The target is autophagy-related protein 27 (ATG27) from the yeast Vanderwaltozyma polyspora, in a sequence that may cover just one domain: LKCANNRVLRKYHIDKHSAKKSVARDTPPSKTTEKWYVNPCEEHPADDIYDGCDKSDDICGIVMVDLPVFNKDPFVIKRIEATDMASFTATEESNALVLRYTGISWGQNMVAANIRYFCDKNSNEDEITSSIWANNDISIIIKGPSGCKK

The site consists mostly of loops, joining the target's amino-terminal segment to stretches farther along the chain. The binder is an antibody Fv, which starts as: VH: QVQLVQSGAEVKKPGSSVKVSCKASGYTFTDYWMNWVRQAPGQGLEWIGIIYPGDSDTRYNAKFQGRVTITVDKSTTTAYMELSSLRSEDTAVYFCARLEYEGWYEAFDIWGQGTTVTVSS VL: DIQMTQSPSSLSASVGDRVTITCKASQSIRSYVAWYQQKPGKAPKFLIYAASSLQSGVPDRFSGSGSGTDFTLTISSLQPEDFATYFCQQYKSYPYTFGQGTKLEIK

In silico complex, binder last:
């Protein structure tokens, strides 16, 4: 009942939505694809989530590399999963609902994730509008109904 | 000091109602969910329902839906549970319990002392 | 509803013994489990949240483990004050449900 009972999250429509996005980047001699899935409340999992993600993940990130010069199939180089094994906090900034996950393990590295939800009253769905790495931290911006107060 | 103090024992006849009170002190009453849980003699714990005193958002166990009403009085920092149409199987100790949470975890961290309700002819 | 099944229903042990109590959920609840201690005539006392995290003030001889459907409460070296009934509780979904309890008695 993480979202239903949380003092911050219960004030928001966040319990009704999930979001996903696939972003391709040119990284010569390769091509990199990042796939993101965000579902912090577990109540509306997407039916068609990316391979390597679990519907119970709060955050799933899959980074794939395509090396066409070497005639190899695309392969996963990074899988980030934030579950109930990670630390979680929810806060409000002036114009955003902010979720922070820490202690996400990837190999010997620790990954943190910051999800910022901005309200878009004109949308029926959450949209991931930004995903930016800084060192081992991922910052994701979501616009949609989840960032709007009830 | 955080504490929950409940009303005294009740003896009731079948078909009647009981209203148990739970006075909260030592914390901000409107910031924490309040639960009601009962325990029949020699039995386990059974959750009845929950209320958020800040806005009276209330949820019930379907087993009790239609017979139970949970309310709060913010001015006296007191929660109430009223159970109607009492039967002998409603004989139990009734507890109020504060819900604490952090991040994605929850627990009933502070409990009242319990109120014994006996339903007999 | 998610059913929580504890075992054993009771056990006898001596001071200094290591004791293990198990709790099984009828479906996956990840780590959304809490443990409580209850002495006769008293309200339950909260011990463990998130399957394995100790509440402040709980002796470190208590530990919890598990994820998914199978959970364990362990007391590494029993003390006289540990003889009580222990309950697991899930908080994954409403209604909150408790195990039937495990009574730990002095041998």
């Amino acid at each position: 009942l993480k979202c239903a009972n949380n003092r911050v999250l219960r004030k928001y429509h966040i319990d009704k939505h999930s979001a996903k996005k696939s972003v391709a980047r040119d990284t010569p001699p390769s091509k990199t694809t990042e796939k993101w899935y965000v579902n912090p409340c577990e109540e509306h999992p997407a039916d068609d989530i990316y391979d390597g993600c679990d519907k119970s993940d709060d955050i799933c990130g899959i980074v794939m590399v395509d090396l066409p010069v070497f005639n190899k199939d695309p392969f996963v180089i990074k899988r980030i999963e934030a579950t109930d094994m990670a630390s979680f906090t929810a806060t409000e900034e002036s114009n955003a609902l902010v979720l922070r996950y820490t202690g996400i393990s990837w190999g010997q590295n620790m990954v943190a994730a910051n999800i910022r939800y901005f309200c878009d009253k004109n949308s029926n769905e959450d949209e991931i509008t930004s995903s930016i790495w800084a060192n081992n931290d991922i910052s994701i911006i979501i616009k949609g109904p989840s960032g709007c107060k009830k | 000091q955080v504490q929950l103090v409940q009303s005294g024992a009740e003896v009731k006849k079948p078909g009647s109602s009981v209203k148990v009170s739970c006075k909260a002190s030592g914390y901000t009453f409107t910031d924490y969910w309040m639960n009601w849980v009962r325990q029949a003699p020699g039995q386990g714990l059974e959750w009845i329902g929950i209320i958020y005193p800040g806005d009276s958002d209330t949820r019930y166990n379907a087993k009790f839906q239609g017979r139970v009403t949970i309310t709060v009085d913010k001015s006296t920092t007191t929660a109430y549970m009223e159970l109607s149409s009492l039967r002998s199987e409603d004989t139990a100790v009734y507890f109020c319990a504060r819900l604490e949470y952090e991040g994605w975890y929850e627990a009933f961290d502070i409990w009242g002392q319990g109120t014994t309700v006996t339903v007999s002819s | 509803d998610i059913q929580m099944t504890q075992s054993p229903s009771s056990l006898s042990a001596s001071v200094g013994d290591r004791v293990t109590i198990t709790c099984k959920a009828s479906q996956s609840i990840r780590s959304y489990v809490a443990w409580y201690q209850q002495k006769p005539g008293k309200a339950p006392k909260f011990l463990i949240y998130a399957a394995s995290s100790l509440q402040s003030g709980v002796p470190d001889r208590f530990s919890g483990s598990g994820s998914g459907t199978d959970f364990t409460l362990t007391i590494s070296s029993l003390q006289p004050e540990d003889f009580a009934t222990y309950f697991c509780q899930q908080y994954k979904s409403y209604p909150y449900t408790f195990g039937q309890g495990t009574k730990l008695e002095i041998k």

Residues are numbered sequentially along each chain. None of these binders has been made or tested, and both the structures and the effects on binding are computed.

In the starting model, target N5 is surrounded by heavy W33, L99, Y101 and E106 and light Y94 and Y96. Target R10 lies against heavy W33 and Y52 and forms salt bridges with heavy D55 and D57. Heavy W104 rests on target K2, D84 and F88, while the light chain holds target L1, E42 and D84.

## Light S93I

Our model suggests that light S93I does not affect recognition of the target. Serine in this CDR-L3 position only grazes target L1, and the larger, hydrophobic isoleucine does no more. The starting design remains the current lead.

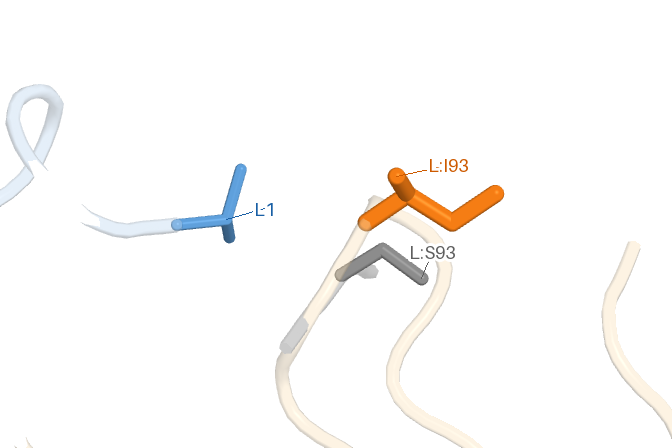
Light S93I beside target L1, with the old side chain in gray, the new one in orange and the target in blue. Dashes in these pictures mark polar contacts in a single prediction; some don't hold up in repeat predictions, and the text doesn't count them.

## Light S93L

With light S93L in place, the binder is predicted to match the current lead. Leucine makes no lasting contact with the target, so this position seems to offer little surface for a hydrophobic group to cover. Serine stays.

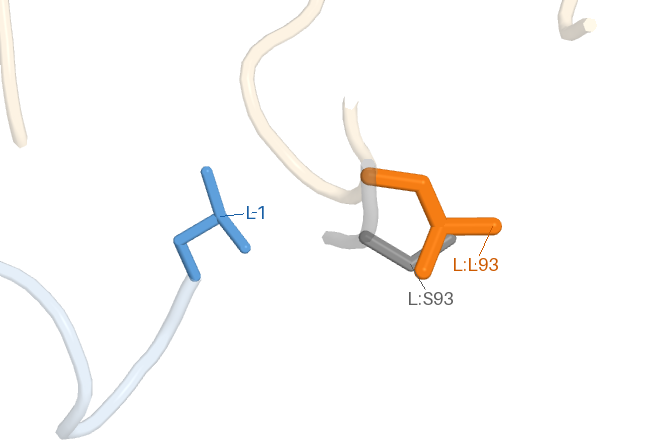
Light S93L, shown with target L1.

## Heavy Y101H

The heavy Y101H mutant's predicted binding surpasses that of the current lead. In CDR-H3, tyrosine lies along target N5, N6 and R7 and hydrogen-bonds to the R7 backbone. Histidine keeps the packing on N5 and N6, bonds to the backbone of target K2, and uses its own backbone to engage R7. The smaller ring may fit this stretch more easily, and the mutation is carried forward.

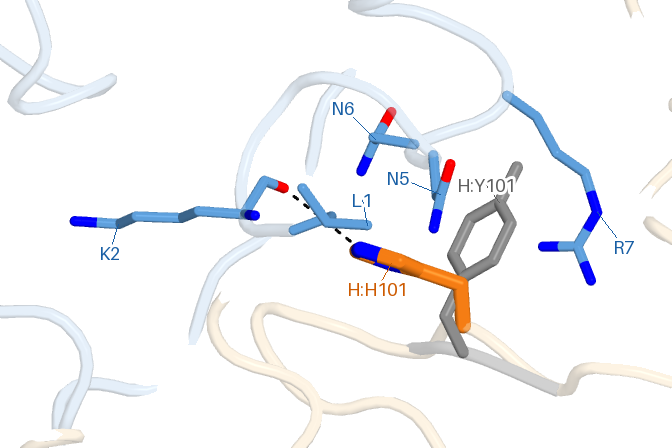
Heavy Y101H among target L1, K2, N5, N6 and R7.

## Heavy A107Y and light A50K

The form carrying heavy A107Y and light A50K is expected to grip the target about as tightly as the current lead. Neither residue at heavy 107 makes a stable contact. Unlike alanine, light K50 reaches target M85, resting against it and bonding to its backbone. Heavy H101 meanwhile loses its bonds to target K2 and R7, perhaps offsetting the gain. The pair is set aside.

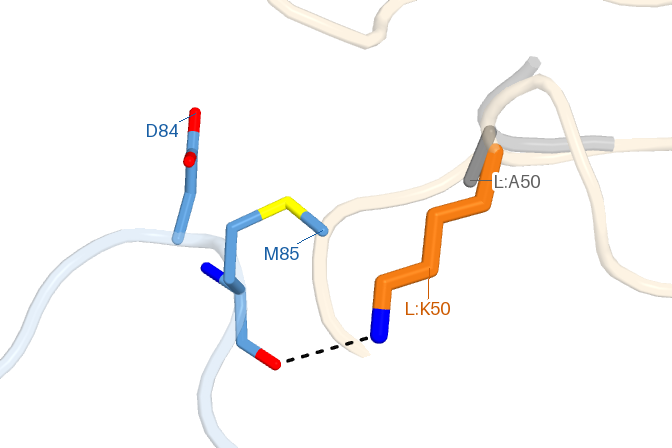
Light A50K near target D84 and M85.

## Light A50K

For light A50K alone, computed affinity is similar to that of the current lead. Lysine again engages target M85, but heavy W104 and light Y32 lose contacts with target D84. A new hydrogen bond need not bring a net benefit, and alanine is retained.

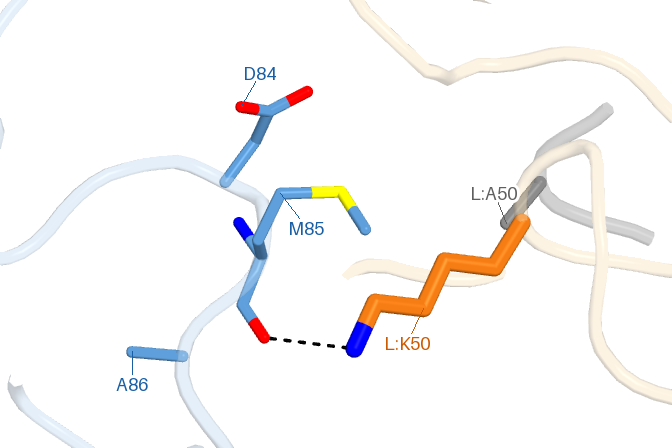
Light A50K alongside target D84, M85 and A86.

## Heavy W33E and H101S

In our computational screen, heavy W33E with H101S is predicted to weaken binding. Glutamate pairs with target R7 and R10 but gives up the tryptophan's hold on target N5, and heavy D55 and D57 lose their salt bridges to R10. Serine hydrogen-bonds to target N5 and R7 without histidine's packing. Polar contacts may be poor compensation for the two rings, although the mutations cannot be judged separately. Neither is kept.

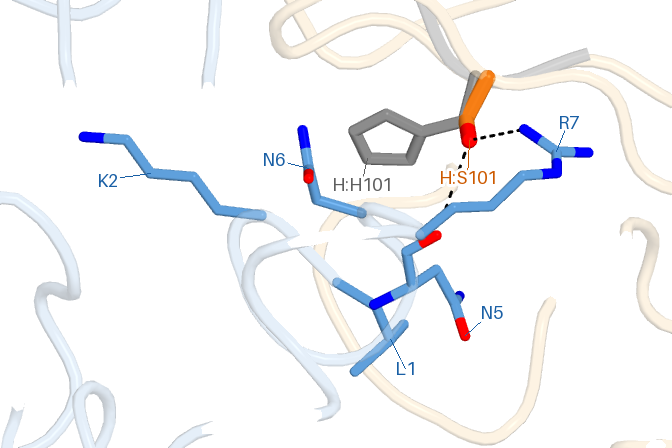
Heavy H101S with target L1, K2, N5, N6 and R7.

## Heavy H101V and A107Y

Our model suggests that heavy H101V with A107Y slightly enhances recognition. Valine lacks histidine's bond to target K2, but still sits against target N5 and preserves the backbone bond to target R7. Heavy W33 gains contact with R7, while heavy Y107 has no stable target partner. The contacts do not clearly explain the small gain. Both mutations enter the current lead.

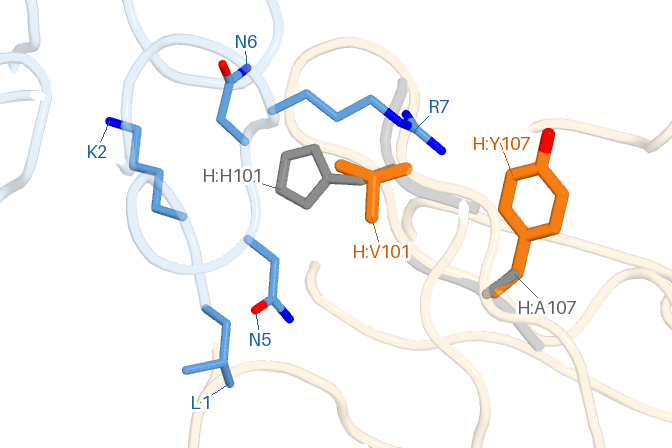
Heavy H101V and A107Y, with target L1, K2, N5, N6 and R7.

## Heavy Y52E and V101S

With heavy Y52E and V101S in place, the binder is predicted to fall slightly short of the current lead. Glutamate abandons the tyrosine's contact with target R10, and heavy D55 loses its salt bridge there, so extra negative charge near an arginine does not guarantee pairing. Serine trades valine's packing on target N5 for a bond to that residue's backbone. Lost packing at either position could account for the decline, and both mutations are dropped.

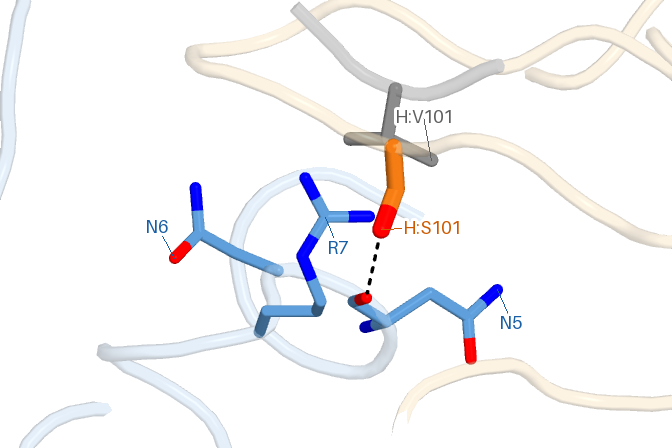
Heavy V101S beside target N5, N6 and R7.

## Heavy Y52W and V101I

Modelled binding of the mutant with heavy Y52W and V101I parallels that of the current lead. Tryptophan takes over the tyrosine's contact with target R10. Isoleucine preserves valine's interactions and extends to target N6. These conservative changes appear tolerated together, but the lead is unchanged.

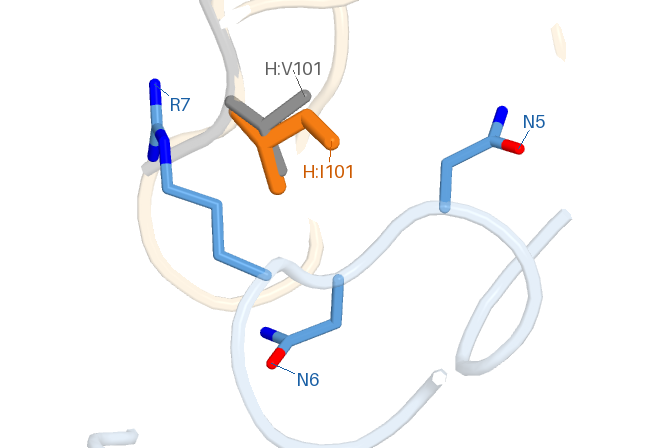
Heavy V101I beside target N5, N6 and R7.

## Heavy Y52W and V101F

The form with heavy Y52W and V101F is expected to grip the target less tightly. Tryptophan covers target R7 as well as R10. Phenylalanine touches target N5 and N6 but lacks valine's backbone bond to R7. Because this mutant differs from the preceding one only at heavy 101, the bulky, rigid phenyl ring is the likely cause. The pair is discarded.

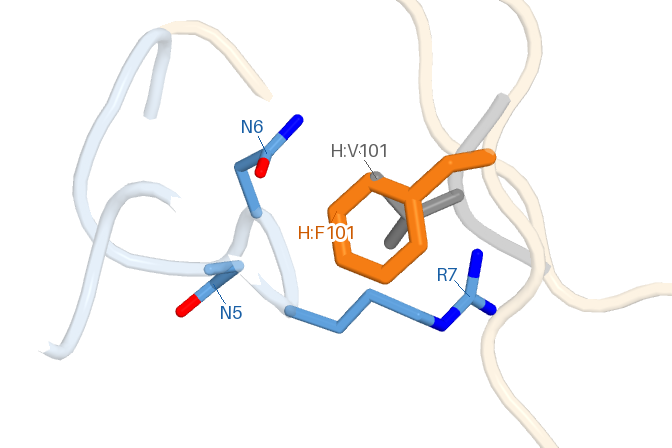
Heavy V101F beside target N5, N6 and R7.

## Heavy V101F and I110Y

For heavy V101F with I110Y, computed affinity is lower than that of the current lead. Heavy 110 has no persistent target contact before or after mutation. Phenylalanine again lies on target N5 and N6 without the backbone bond to R7, consistent with a poor fit for the ring. Neither change is adopted.

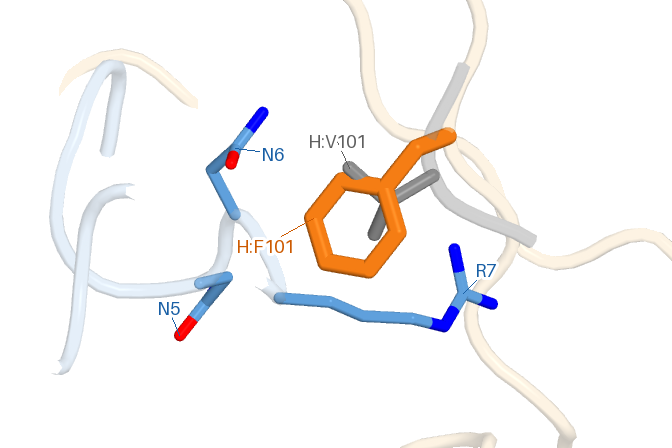
Heavy V101F, shown with target N5, N6 and R7.

## Heavy Y52W and light K92Y

In our screen, heavy Y52W with light K92Y is predicted to strengthen binding slightly. Tryptophan stays against target R10, offering arginine a broader aromatic face, and heavy W33 regains a bond to the target N5 backbone. Light Y92 keeps the main-chain bond to target L1 but gives up lysine's salt bridge with target E42, which thus seems dispensable. Neither mutation can be credited alone, and both join the current lead.

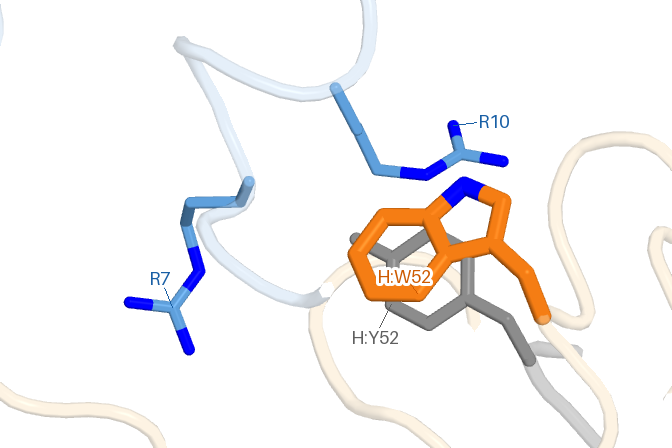
Heavy Y52W next to target R7 and R10.

## Heavy V101F, heavy Y107A and light A50K

Our model suggests that combining heavy V101F and Y107A with light A50K hinders recognition. Phenylalanine once more forfeits the backbone bond to target R7, and heavy 107 remains without a stable contact. Light K50 now engages target D84, while light Y32 lets go of it. Phenylalanine is the probable liability given the earlier mutants, though it is not isolated here. The current lead stands.

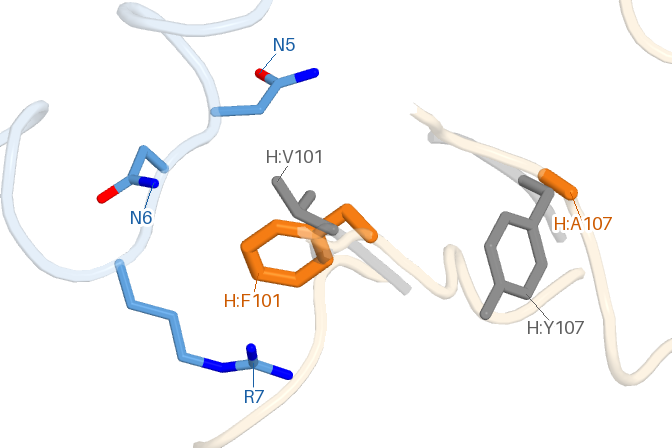
Heavy V101F and Y107A, with target N5, N6 and R7.

## Heavy I50Q

With heavy I50Q in place, the binder is predicted to match the current lead. Both side chains merely brush target N5. Around target R7, heavy D31 gains a salt bridge as heavy E100 loses one, and the backbone bonds from heavy D31 and V101 disappear. These exchanges appear to balance, and isoleucine stays.

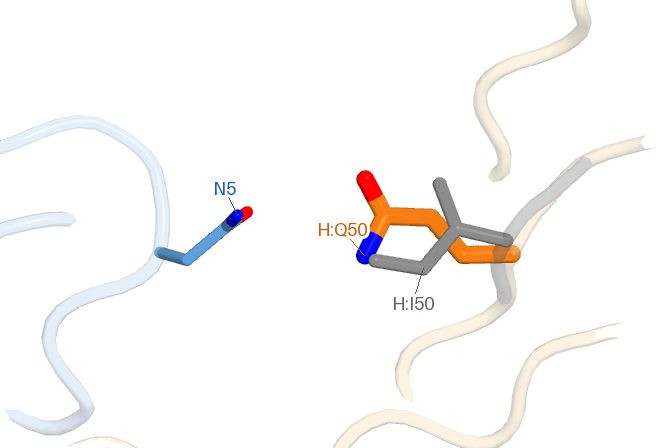
Heavy I50Q near target N5.

## Heavy D31K, heavy W104K and light R30H

The mutant with heavy D31K, heavy W104K and light R30H outperforms the current lead in predicted binding. Heavy W104 rests against target K2, C3, D84, F88 and Y101. Lysine retains the contacts with K2 and F88, adds hydrogen bonds to the backbones of target P40 and D84, and forms a salt bridge with target D58. Its hydrocarbon stem and charged tip plausibly suit a patch that combines an aromatic ring, carbonyl oxygens and an acid.

Heavy K31 keeps the aspartate's backbone bond to target R7, while light H30 replaces arginine's salt bridge to target D84 with a hydrogen bond and packing. Heavy G103 and Y105 gain bonds to target N6 and M85, respectively, although heavy V101 loses its bond to R7. The individual contributions are unresolved, and all three mutations are carried forward.

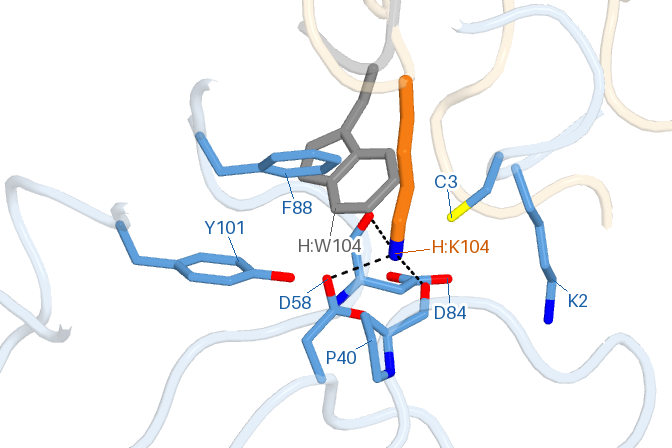
Heavy W104K among target K2, C3, P40, D58, D84, F88 and Y101.

## Heavy K104F and light A50K

The form with heavy K104F and light A50K is expected to grip the target far less tightly. Phenylalanine cannot reproduce lysine's salt bridge to target D58 or donate side-chain hydrogen bonds, whereas the replaced light A50 only skims target M85. The mutant cannot be placed reliably on the target, so its new contacts are unknown. Since light A50K alone is neutral in an earlier lead, loss of heavy K104 is the likelier cause. Both mutations are rejected.

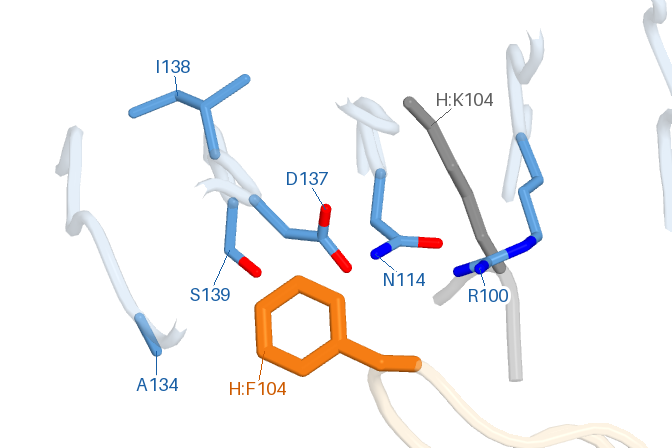
Heavy K104F, with the previous binder laid onto the new pose, near target R100, N114, A134, D137, I138 and S139.

## The resulting interface

The best design overall carries heavy D31K, Y52W, Y101V, W104K and A107Y with light R30H and K92Y. It is predicted to bind far better than the starting antibody, with moderate confidence in the modelled interface.

Its sequence is: VH: QVQLVQSGAEVKKPGSSVKVSCKASGYTFTKYWMNWVRQAPGQGLEWIGIIWPGDSDTRYNAKFQGRVTITVDKSTTTAYMELSSLRSEDTAVYFCARLEVEGKYEYFDIWGQGTTVTVSS VL: DIQMTQSPSSLSASVGDRVTITCKASQSIHSYVAWYQQKPGKAPKFLIYAASSLQSGVPDRFSGSGSGTDFTLTISSLQPEDFATYFCQQYYSYPYTFGQGTKLEIK

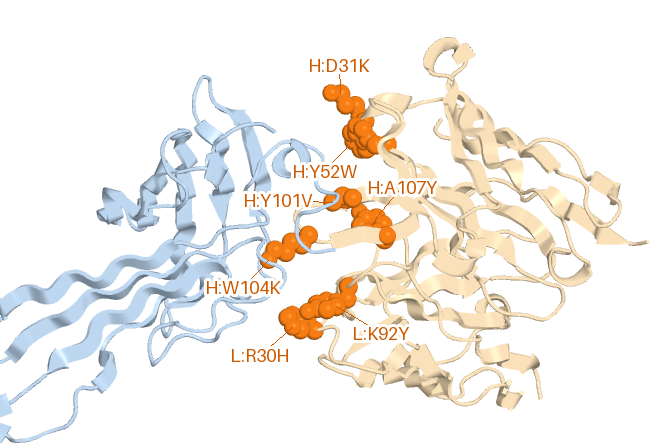
The whole final complex, with the target in pale blue, the binder in pale orange and side chains that differ from the start as orange spheres.

The predictions favor a binder that encloses the target's amino-terminal segment. Light Y94 and Y96 cover target L1 and, with heavy E106, hydrogen-bond to target N5, while the light Y91 backbone anchors L1. Target R7 and R10 are met by aromatic faces at heavy 33 and 52 and by acids at heavy 55, 57 and 100. At heavy 101, the models prefer a compact side chain that still packs against N5, such as valine or isoleucine. Fit may matter more there than the backbone bond to R7, which the best design lacks.

Across the site, the favored combination places lysine at heavy 104, reaching target D58 and nearby backbone oxygens, and histidine at light 30 against target D84. The predictions argue against phenylalanine or tyrosine at heavy 101 and, on the evidence of paired mutations only, against phenylalanine at heavy 104 or glutamate at heavy 33 or 52 together with serine at heavy 101. Hydrophobic residues at light 93, lysine at light 50 and glutamine at heavy 50 bring no predicted advantage.